# Side-chain chemistry of a minibinder against a DUF5615 domain

The site on this bacterial DUF5615 domain-containing protein poses a mixed chemical problem. Formed largely from loops, it sets carboxylates beside tryptophan rings, serine hydroxyls and an arginine. A binder must cover the nonpolar surfaces while replacing the water it strips from the polar ones. All structures and binding outcomes here come from computation, not measurement.

Target sequence: MKLLLDTCVWGGTRTPLVAAGYDVVWAGDWEADPGDEQILAMAYSESRILVTLDKDFGELAIVRGFPHCGIVRLVNLSSRQQASICLAVLKRYGEELQAGAIVTTELNRVRIRPAEEEPFN

Starting binder sequence: SEIERLARDLLARPEASDEELLEVAAALVRAGRRALALEVLQRYIAQREARGEPYDSEEFHDYVHRNQSMPTRRTLFWLAHRAHREHEEALQ

This is the structural model for those sequences.
Amino acid sequence: MKLLLDTCVWGGTRTPLVAAGYDVVWAGDWEADPGDEQILAMAYSESRILVTLDKDFGELAIVRGFPHCGIVRLVNLSSRQQASICLAVLKRYGEELQAGAIVTTELNRVRIRPAEEEPFN
Amino acid sequence: SEIERLARDLLARPEASDEELLEVAAALVRAGRRALALEVLQRYIAQREARGEPYDSEEFHDYVHRNQSMPTRRTLFWLAHRAHREHEEALQ
């Protein structure tokens, strides 16, 4: 499973995610900040679940209809909690995320917006 | 400009506090002076590293989230991560 971590995610979050077998790219390593739209487009083009703290990616996906391969938004978590909670979300909701779900999580609460499924017949 | 002059004066002083450096860096980002903000963040990182303290700490994340709005927060995080990468390369 492939991940893109947004610039605002604590860089130490990579270590346990890589150890768990995820293919991790962190935007904080890049030479230039391409902006939110390009980060989301890069995640989609590489089939990466986007991990972020920022609500603006949800707005791009939901309100403006930008394509994506799943979004995890981490809310009100300490830097150390980001990795453990992210791992738990990926383990539990990985299939939904890869289908385009948006998962918003706090320490004690998870909200899931499923990928839209059009009625078939 | 006044913020640019303040930043250069701050960089010339050996005892600038972490909070002063972060506040000036944020003000420089708001003023569109990203190159100078990067210099201020490089000083912040070097200063913390000299004390054995990581710049990418809970205190740093809490400060930025608490005191800055988007898009200033995003720019500050990006510049700080870049400054840290450049600092590490310079030590090698």
């Amino acid at each position: 499973m492939k991940l893109l971590l947004d610039t605002c995610v604590w860089g130490g979050t990579r270590t346990p995610l890589v150890a768990a077998g995820y293919d991790v790219v962190w935007a904080g390593d890049w030479e230039a900040d391409p902006g939110d739209e390009q980060i989301l487009a890069m995640a989609y083009s590489e089939s990466r679940i986007l991990v972020t703290l920022d609500k603006d990616f949800g707005e791009l996906a939901i309100v403006r209809g930008f394509p994506h391969c799943g979004i995890v938004r981490l809310v009100n978590l300490s830097s150390r909690q980001q990795a453990s909670i992210c791992l738990a979300v990926l383990k539990r909701y990985g299939e939904e995320l890869q289908a385009g779900a948006i998962v918003t999580t706090e320490l004690n609460r998870v909200r899931i917006r499923p990928a839209e499924e059009e009625p078939f017949n | 400009s006044e913020i640019e002059r303040l930043a250069r004066d701050l960089l010339a002083r050996p005892e600038a506090s972490d909070e002063e450096l972060l506040e000036v860096a944020a003000a420089l980002v708001r003023a569109g002076r990203r190159a100078l903000a990067l210099e201020v963040l490089q000083r912040y990182i070097a200063q913390r590293e000299a004390r054995g303290e990581p710049y990418d700490s809970e205190e740093f994340h809490d400060y930025v989230h608490r005191n800055q709005s988007m898009p200033t927060r995003r720019t500050l995080f990006w510049l700080a991560h870049r400054a840290h990468r450049e600092h590490e390369e310079a030590l090698q």

The 92-residue binder meets the site mainly through its fourth and fifth helices. Each step modifies the best design so far and is compared with it.

## 1. Position 74

The first substitution is lysine in place of Arg74, a fifth-helix residue that forms salt bridges with target Asp6, Asp33 and Asp36. Given this change, the variant is expected to surpass the starting design in binding, and it is carried forward. Lysine bridges to Asp36 and Asp54 and rests against the latter. Its compact ammonium group may fit this acidic cluster better than a broad guanidinium.

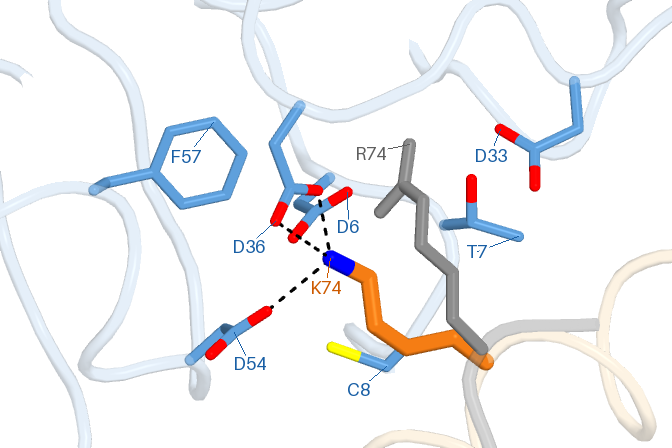
Lysine (orange) in place of binder Arg74 (gray), with target residues in blue, including Asp6, Asp33, Asp36 and Asp54. The close-ups each come from a single predicted structure, whose polar contacts are dashed; some don't hold up in repeat predictions, and the text doesn't count them.

## 2. Position 77

Further along that helix, leucine is tried in place of Phe77, which lies against target Cys8. This renders the binder less potent in the prediction, so phenylalanine stays. Leucine touches Thr7 as well as Cys8, and the contacts alone do not explain the decline.

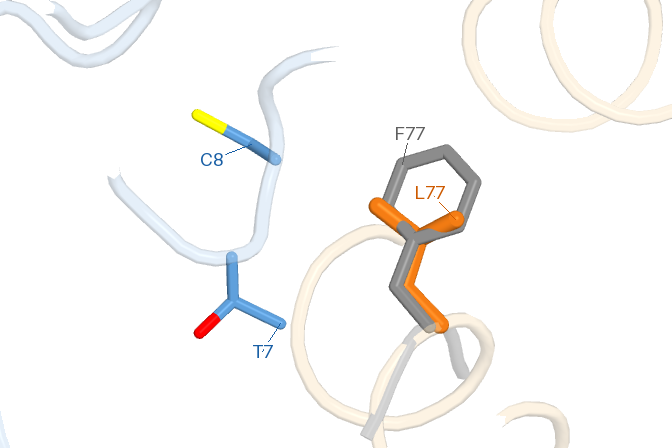
Leucine in place of binder Phe77, beside target Thr7 and Cys8.

## 3. Position 78

Arginine is next, in place of Trp78, which hydrogen-bonds to target Thr7 and Asp33 and also covers Ala27, Trp30, Ala32 and Pro34. Incorporating it is predicted to reduce affinity, and tryptophan is retained. No reliable bound arrangement emerges. Despite the nearby carboxylates, positive charge apparently cannot replace the broad indole surface.

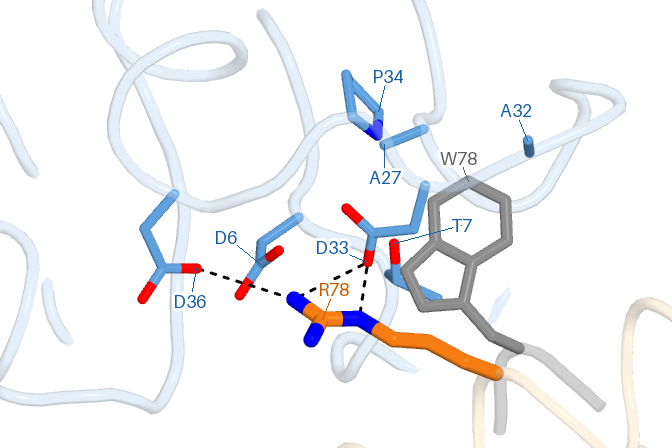
Arginine in place of binder Trp78, near target Thr7, Ala32, Asp33 and Pro34.

## 4. Position 62

In the fourth helix, glutamine is introduced in place of Asp62, which touches target Ser78 and hydrogen-bonds to the side chain and backbone of Ser79. The variant is expected to fall short of the best design so far and is dropped. Its placement on the target is uncertain. A longer, neutral amide may not reproduce the carboxylate's hydrogen bonds.

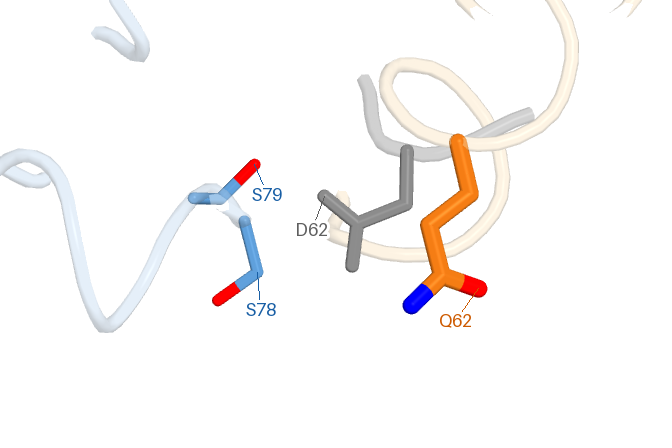
Glutamine in place of binder Asp62, beside target Ser78 and Ser79.

## 5. Position 62

Alanine in place of Asp62 removes the group that bonds to target Ser79. This renders the binder weaker in the model, again without a well-defined complex, and aspartate stays. Since a small side chain also fares poorly, glutamine's extra length is unlikely to be the whole explanation.

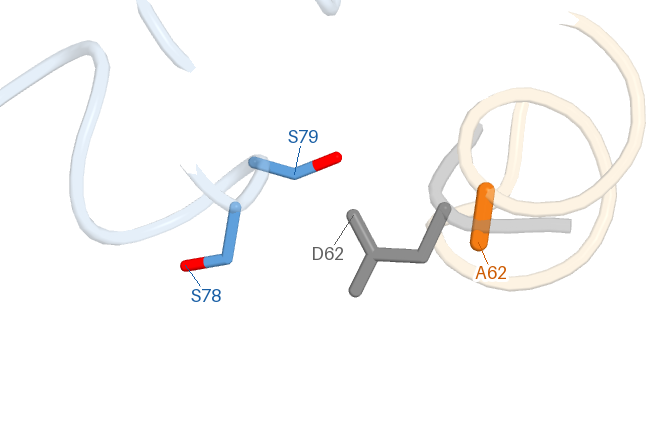
Alanine in place of binder Asp62, beside target Ser78 and Ser79.

## 6. Position 62

Proline in place of Asp62 puts a ring where the partner of target Ser79 stood. Incorporating it lowers predicted affinity, and it is discarded, with no dependable binding geometry. Proline may distort the helix, but the simplest inference is that all three replacements suffer from losing the carboxylate.

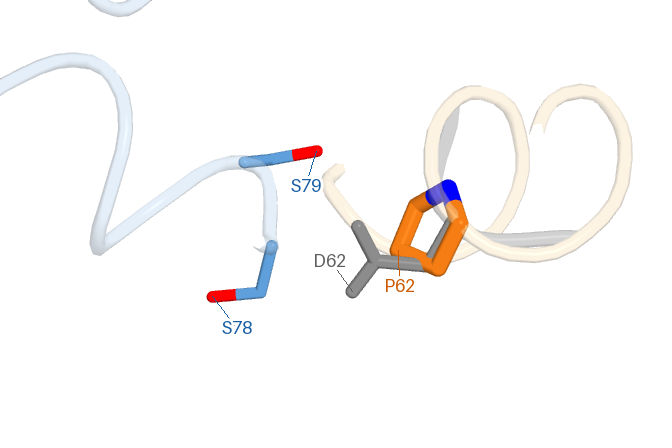
Proline in place of binder Asp62, with the variant overlaid on the earlier design's pose beside target Ser78 and Ser79.

## 7. Position 78

This step puts glutamate in place of Trp78, whose ring lies along the target loop from Trp30 to Pro34. Given this substitution, the variant is expected to bind less well and is set aside. The model cannot place it convincingly. Repulsion from target Glu31 and Asp33 may contribute, but declines with both charges point to the missing indole.

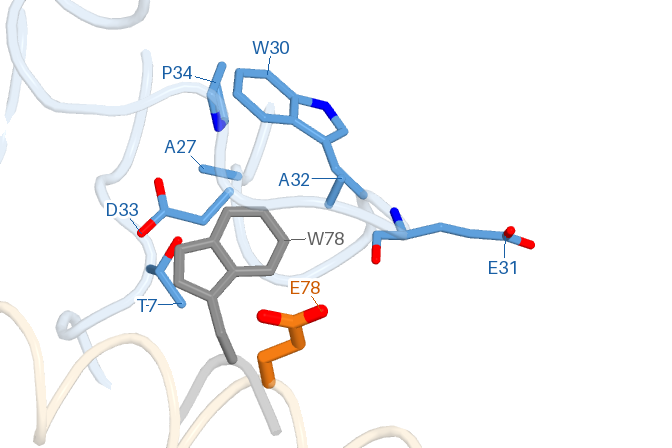
Glutamate in place of binder Trp78, near target Trp30, Glu31, Ala32 and Asp33.

## 8. Position 77

Histidine in place of Phe77 changes the ring that meets target Cys8. This renders the binder less potent by prediction, so it is not kept. Unlike leucine, histidine leaves the bound position in doubt, suggesting that this contact prefers a nonpolar partner.

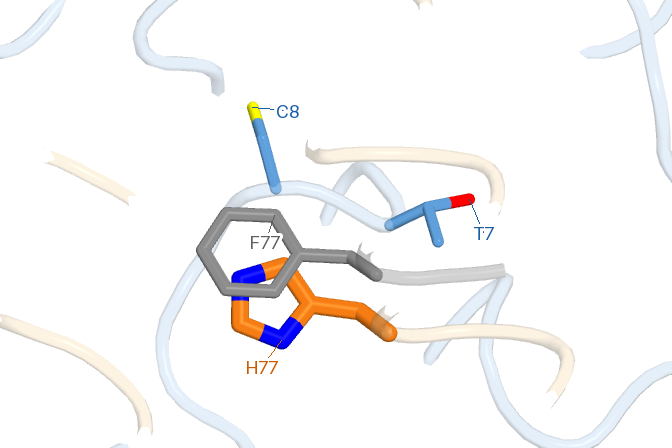
Histidine in place of binder Phe77, beside target Thr7 and Cys8.

## 9. Position 71

Lysine is tried in place of Pro71, a fifth-helix residue with no persistent target contact. Incorporating it is predicted to boost affinity, and it is adopted. Lysine makes no lasting contact either. Elsewhere, binder Arg34 gains a salt bridge to target Asp33, and Glu58 and His61 bond to the backbones of target Arg80 and Cys8, while binder Trp78 and His81 lose some packing. The benefit is presumably indirect, through helix geometry or added positive charge.

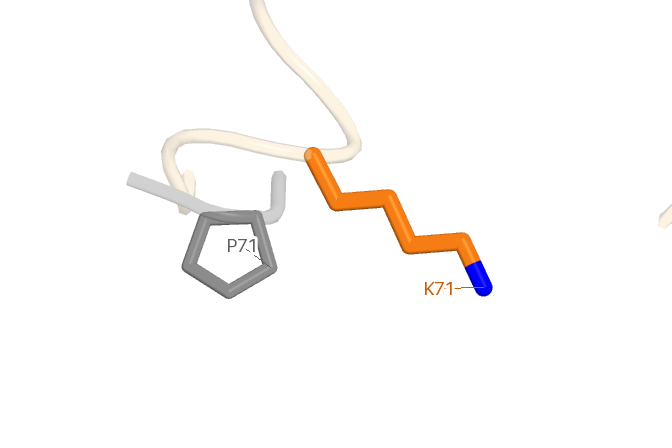
Lysine in place of binder Pro71, with no target residue close enough to draw.

## 10. Position 74

Tyrosine is placed where Lys74 now bridges target Asp6, Asp36 and Asp54 and lies against Thr7 and Cys8. The variant is expected to fall far short of the best design so far, and lysine remains. No credible complex is found. A bulky neutral ring probably leaves the carboxylates without the countercharge that both arginine and lysine supply.

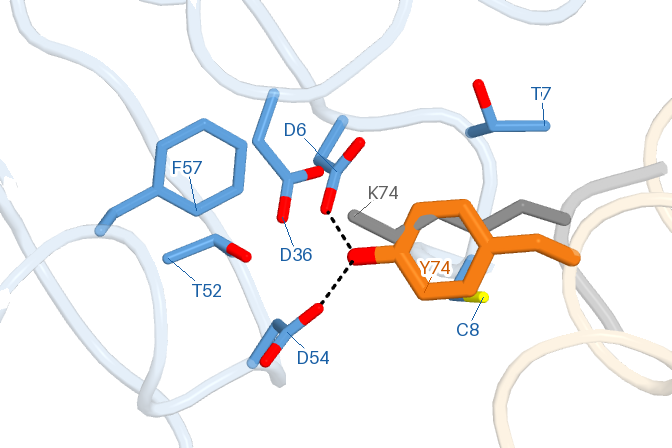
Tyrosine in place of binder Lys74, near target Asp6, Asp36 and Asp54.

## 11. Position 65

Glutamine goes in place of His65, a fourth-helix residue that only grazes target Leu53. This renders the binder more potent in the model, and it is carried forward. Glutamine hydrogen-bonds to target Gln82 and the backbone of target Leu77, although binder Glu58 loses its backbone bond to Arg80. The flexible amide seems to reach polar partners that the imidazole misses.

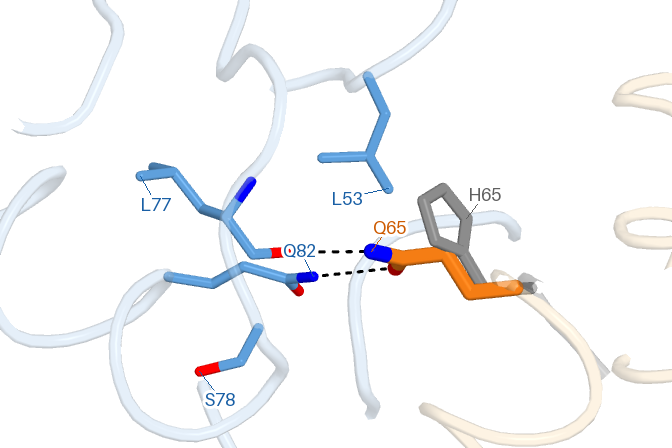
Glutamine in place of binder His65, near target Leu53, Leu77 and Gln82.

## 12. Position 63

In the same helix, lysine is introduced in place of Tyr63, which has no consistent contact with the target. Incorporating it raises predicted affinity, and it is kept. Lysine also stays clear of the target. The hydrogen bond to target Trp10 passes from binder Asp56 to Ser57, binder Trp78 regains target Thr7, and binder Glu58 and His61 stop packing against Ser79. These shifts offer no clear explanation, though added positive charge may help.

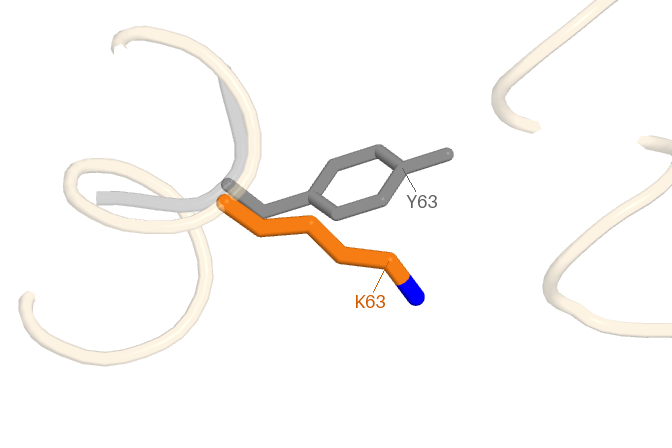
Lysine in place of binder Tyr63, with no target residue within drawing range.

## 13. Positions 58 and 77

This step combines arginine in place of Glu58 with leucine in place of Phe77. The glutamate rests on target Trp10 and forms a salt bridge with Arg80, while the phenylalanine touches Cys8. Given both substitutions, the variant is expected to surpass the best design so far, and both are carried forward.

Arginine lies against Trp10 and Arg80 despite the like charge, and leucine keeps the Cys8 contact. Binder His61 takes over the bond to target Gln82 from binder Gln65. This comparison alone cannot credit either substitution.

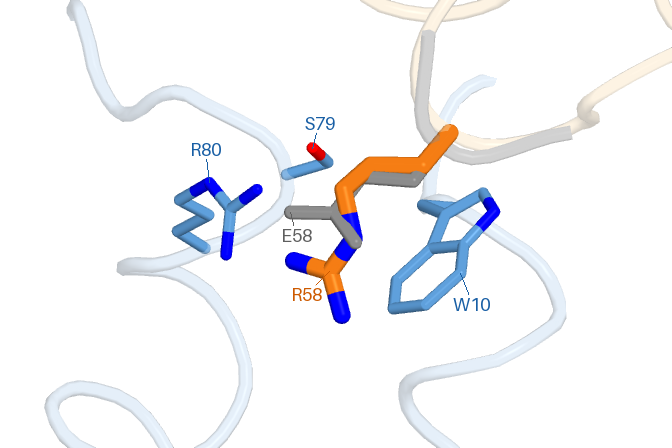
Arginine in place of binder Glu58, near target Trp10, Ser79 and Arg80.

## 14. Position 57

Valine is tried in place of Ser57, the fourth-helix residue that hydrogen-bonds to target Trp10. This renders the binder less potent in the prediction, so serine stays. Valine merely brushes Trp10, and binder His61 loses its bond to Gln82. The missing hydroxyl probably outweighs gains elsewhere, including a salt bridge from binder Arg85 to target Glu31.

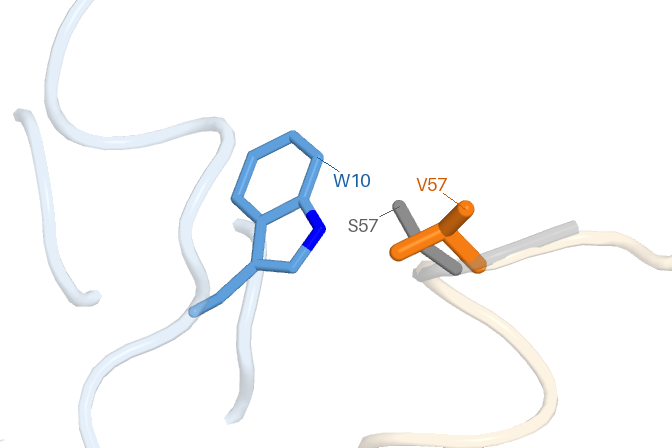
Valine in place of binder Ser57, beside target Trp10.

## 15. Position 58

Glutamate returns in place of Arg58, which lies against target Trp10 and Arg80, while binder Leu77 is unchanged. Incorporating it is predicted to reduce affinity, and arginine is retained. The decline comes even though the salt bridge to Arg80 is restored. This isolates an advantage for arginine, perhaps from its contact with the indole or the site's overall acidity. Leucine's contribution remains unresolved.

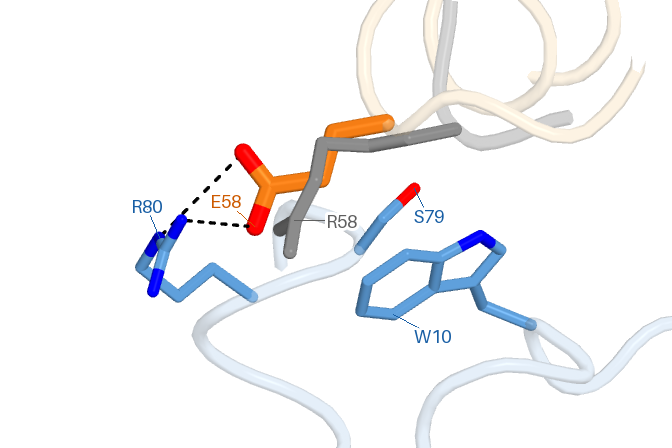
Glutamate in place of binder Arg58, near target Trp10, Ser79 and Arg80.

## 16. Position 61

Glutamate is introduced in place of His61, which hydrogen-bonds to target Gln82 and the backbones of Cys8 and Trp10, and touches Trp10 and Ser79. The variant is expected to fall short of the best design so far, and histidine stays. Glutamate preserves the packing but none of the hydrogen bonds, plausibly because a carboxylate cannot donate them as imidazole does.

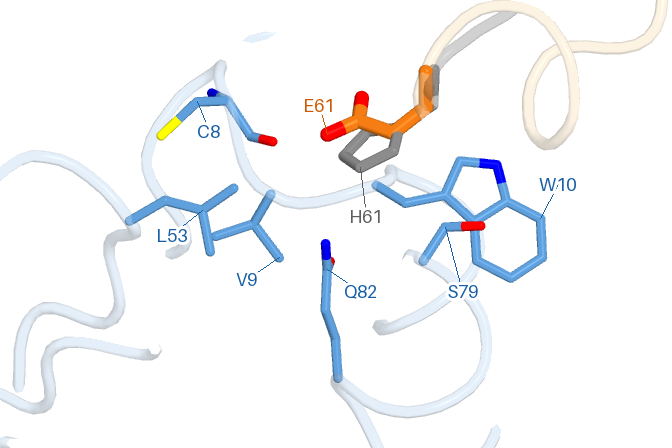
Glutamate in place of binder His61, near target Cys8, Trp10, Ser79 and Gln82.

## What the target asks of a binder

The best design overall comes from step 13 and carries Arg58, Lys63, Gln65, Lys71, Lys74 and Leu77. Its interface is modelled with confidence, and it is predicted to bind far better than the starting design.

Final binder sequence: SEIERLARDLLARPEASDEELLEVAAALVRAGRRALALEVLQRYIAQREARGEPYDSREFHDKVQRNQSMKTRKTLLWLAHRAHREHEEALQ

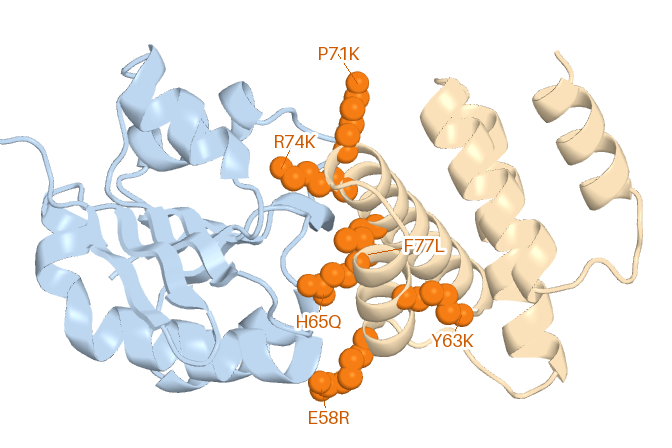
The final complex, with the target pale blue, the binder pale orange and side chains that differ from the start as orange spheres.

On the binder's fifth helix, the predictions favor lysine at 74 against target Asp6, Asp36 and Asp54, tryptophan at 78 over the Glu31–Asp33 loop, and a nonpolar residue at 77 against Cys8. On the fourth, they favor precise hydrogen bonding: serine at 57 for target Trp10, histidine at 61 for the Cys8 and Trp10 backbones, aspartate at 62 for Ser79, and glutamine at 65 for the target's Leu77 backbone. Arginine at 58 and lysines just outside the interface, at 63 and 71, are also preferred.

The predictions argue against a neutral ring at 74, a charged residue at 78, histidine at 77, and removing the hydrogen-bonding groups at 57, 61 or 62. They also disfavor glutamate at 58, even though it offers a salt bridge.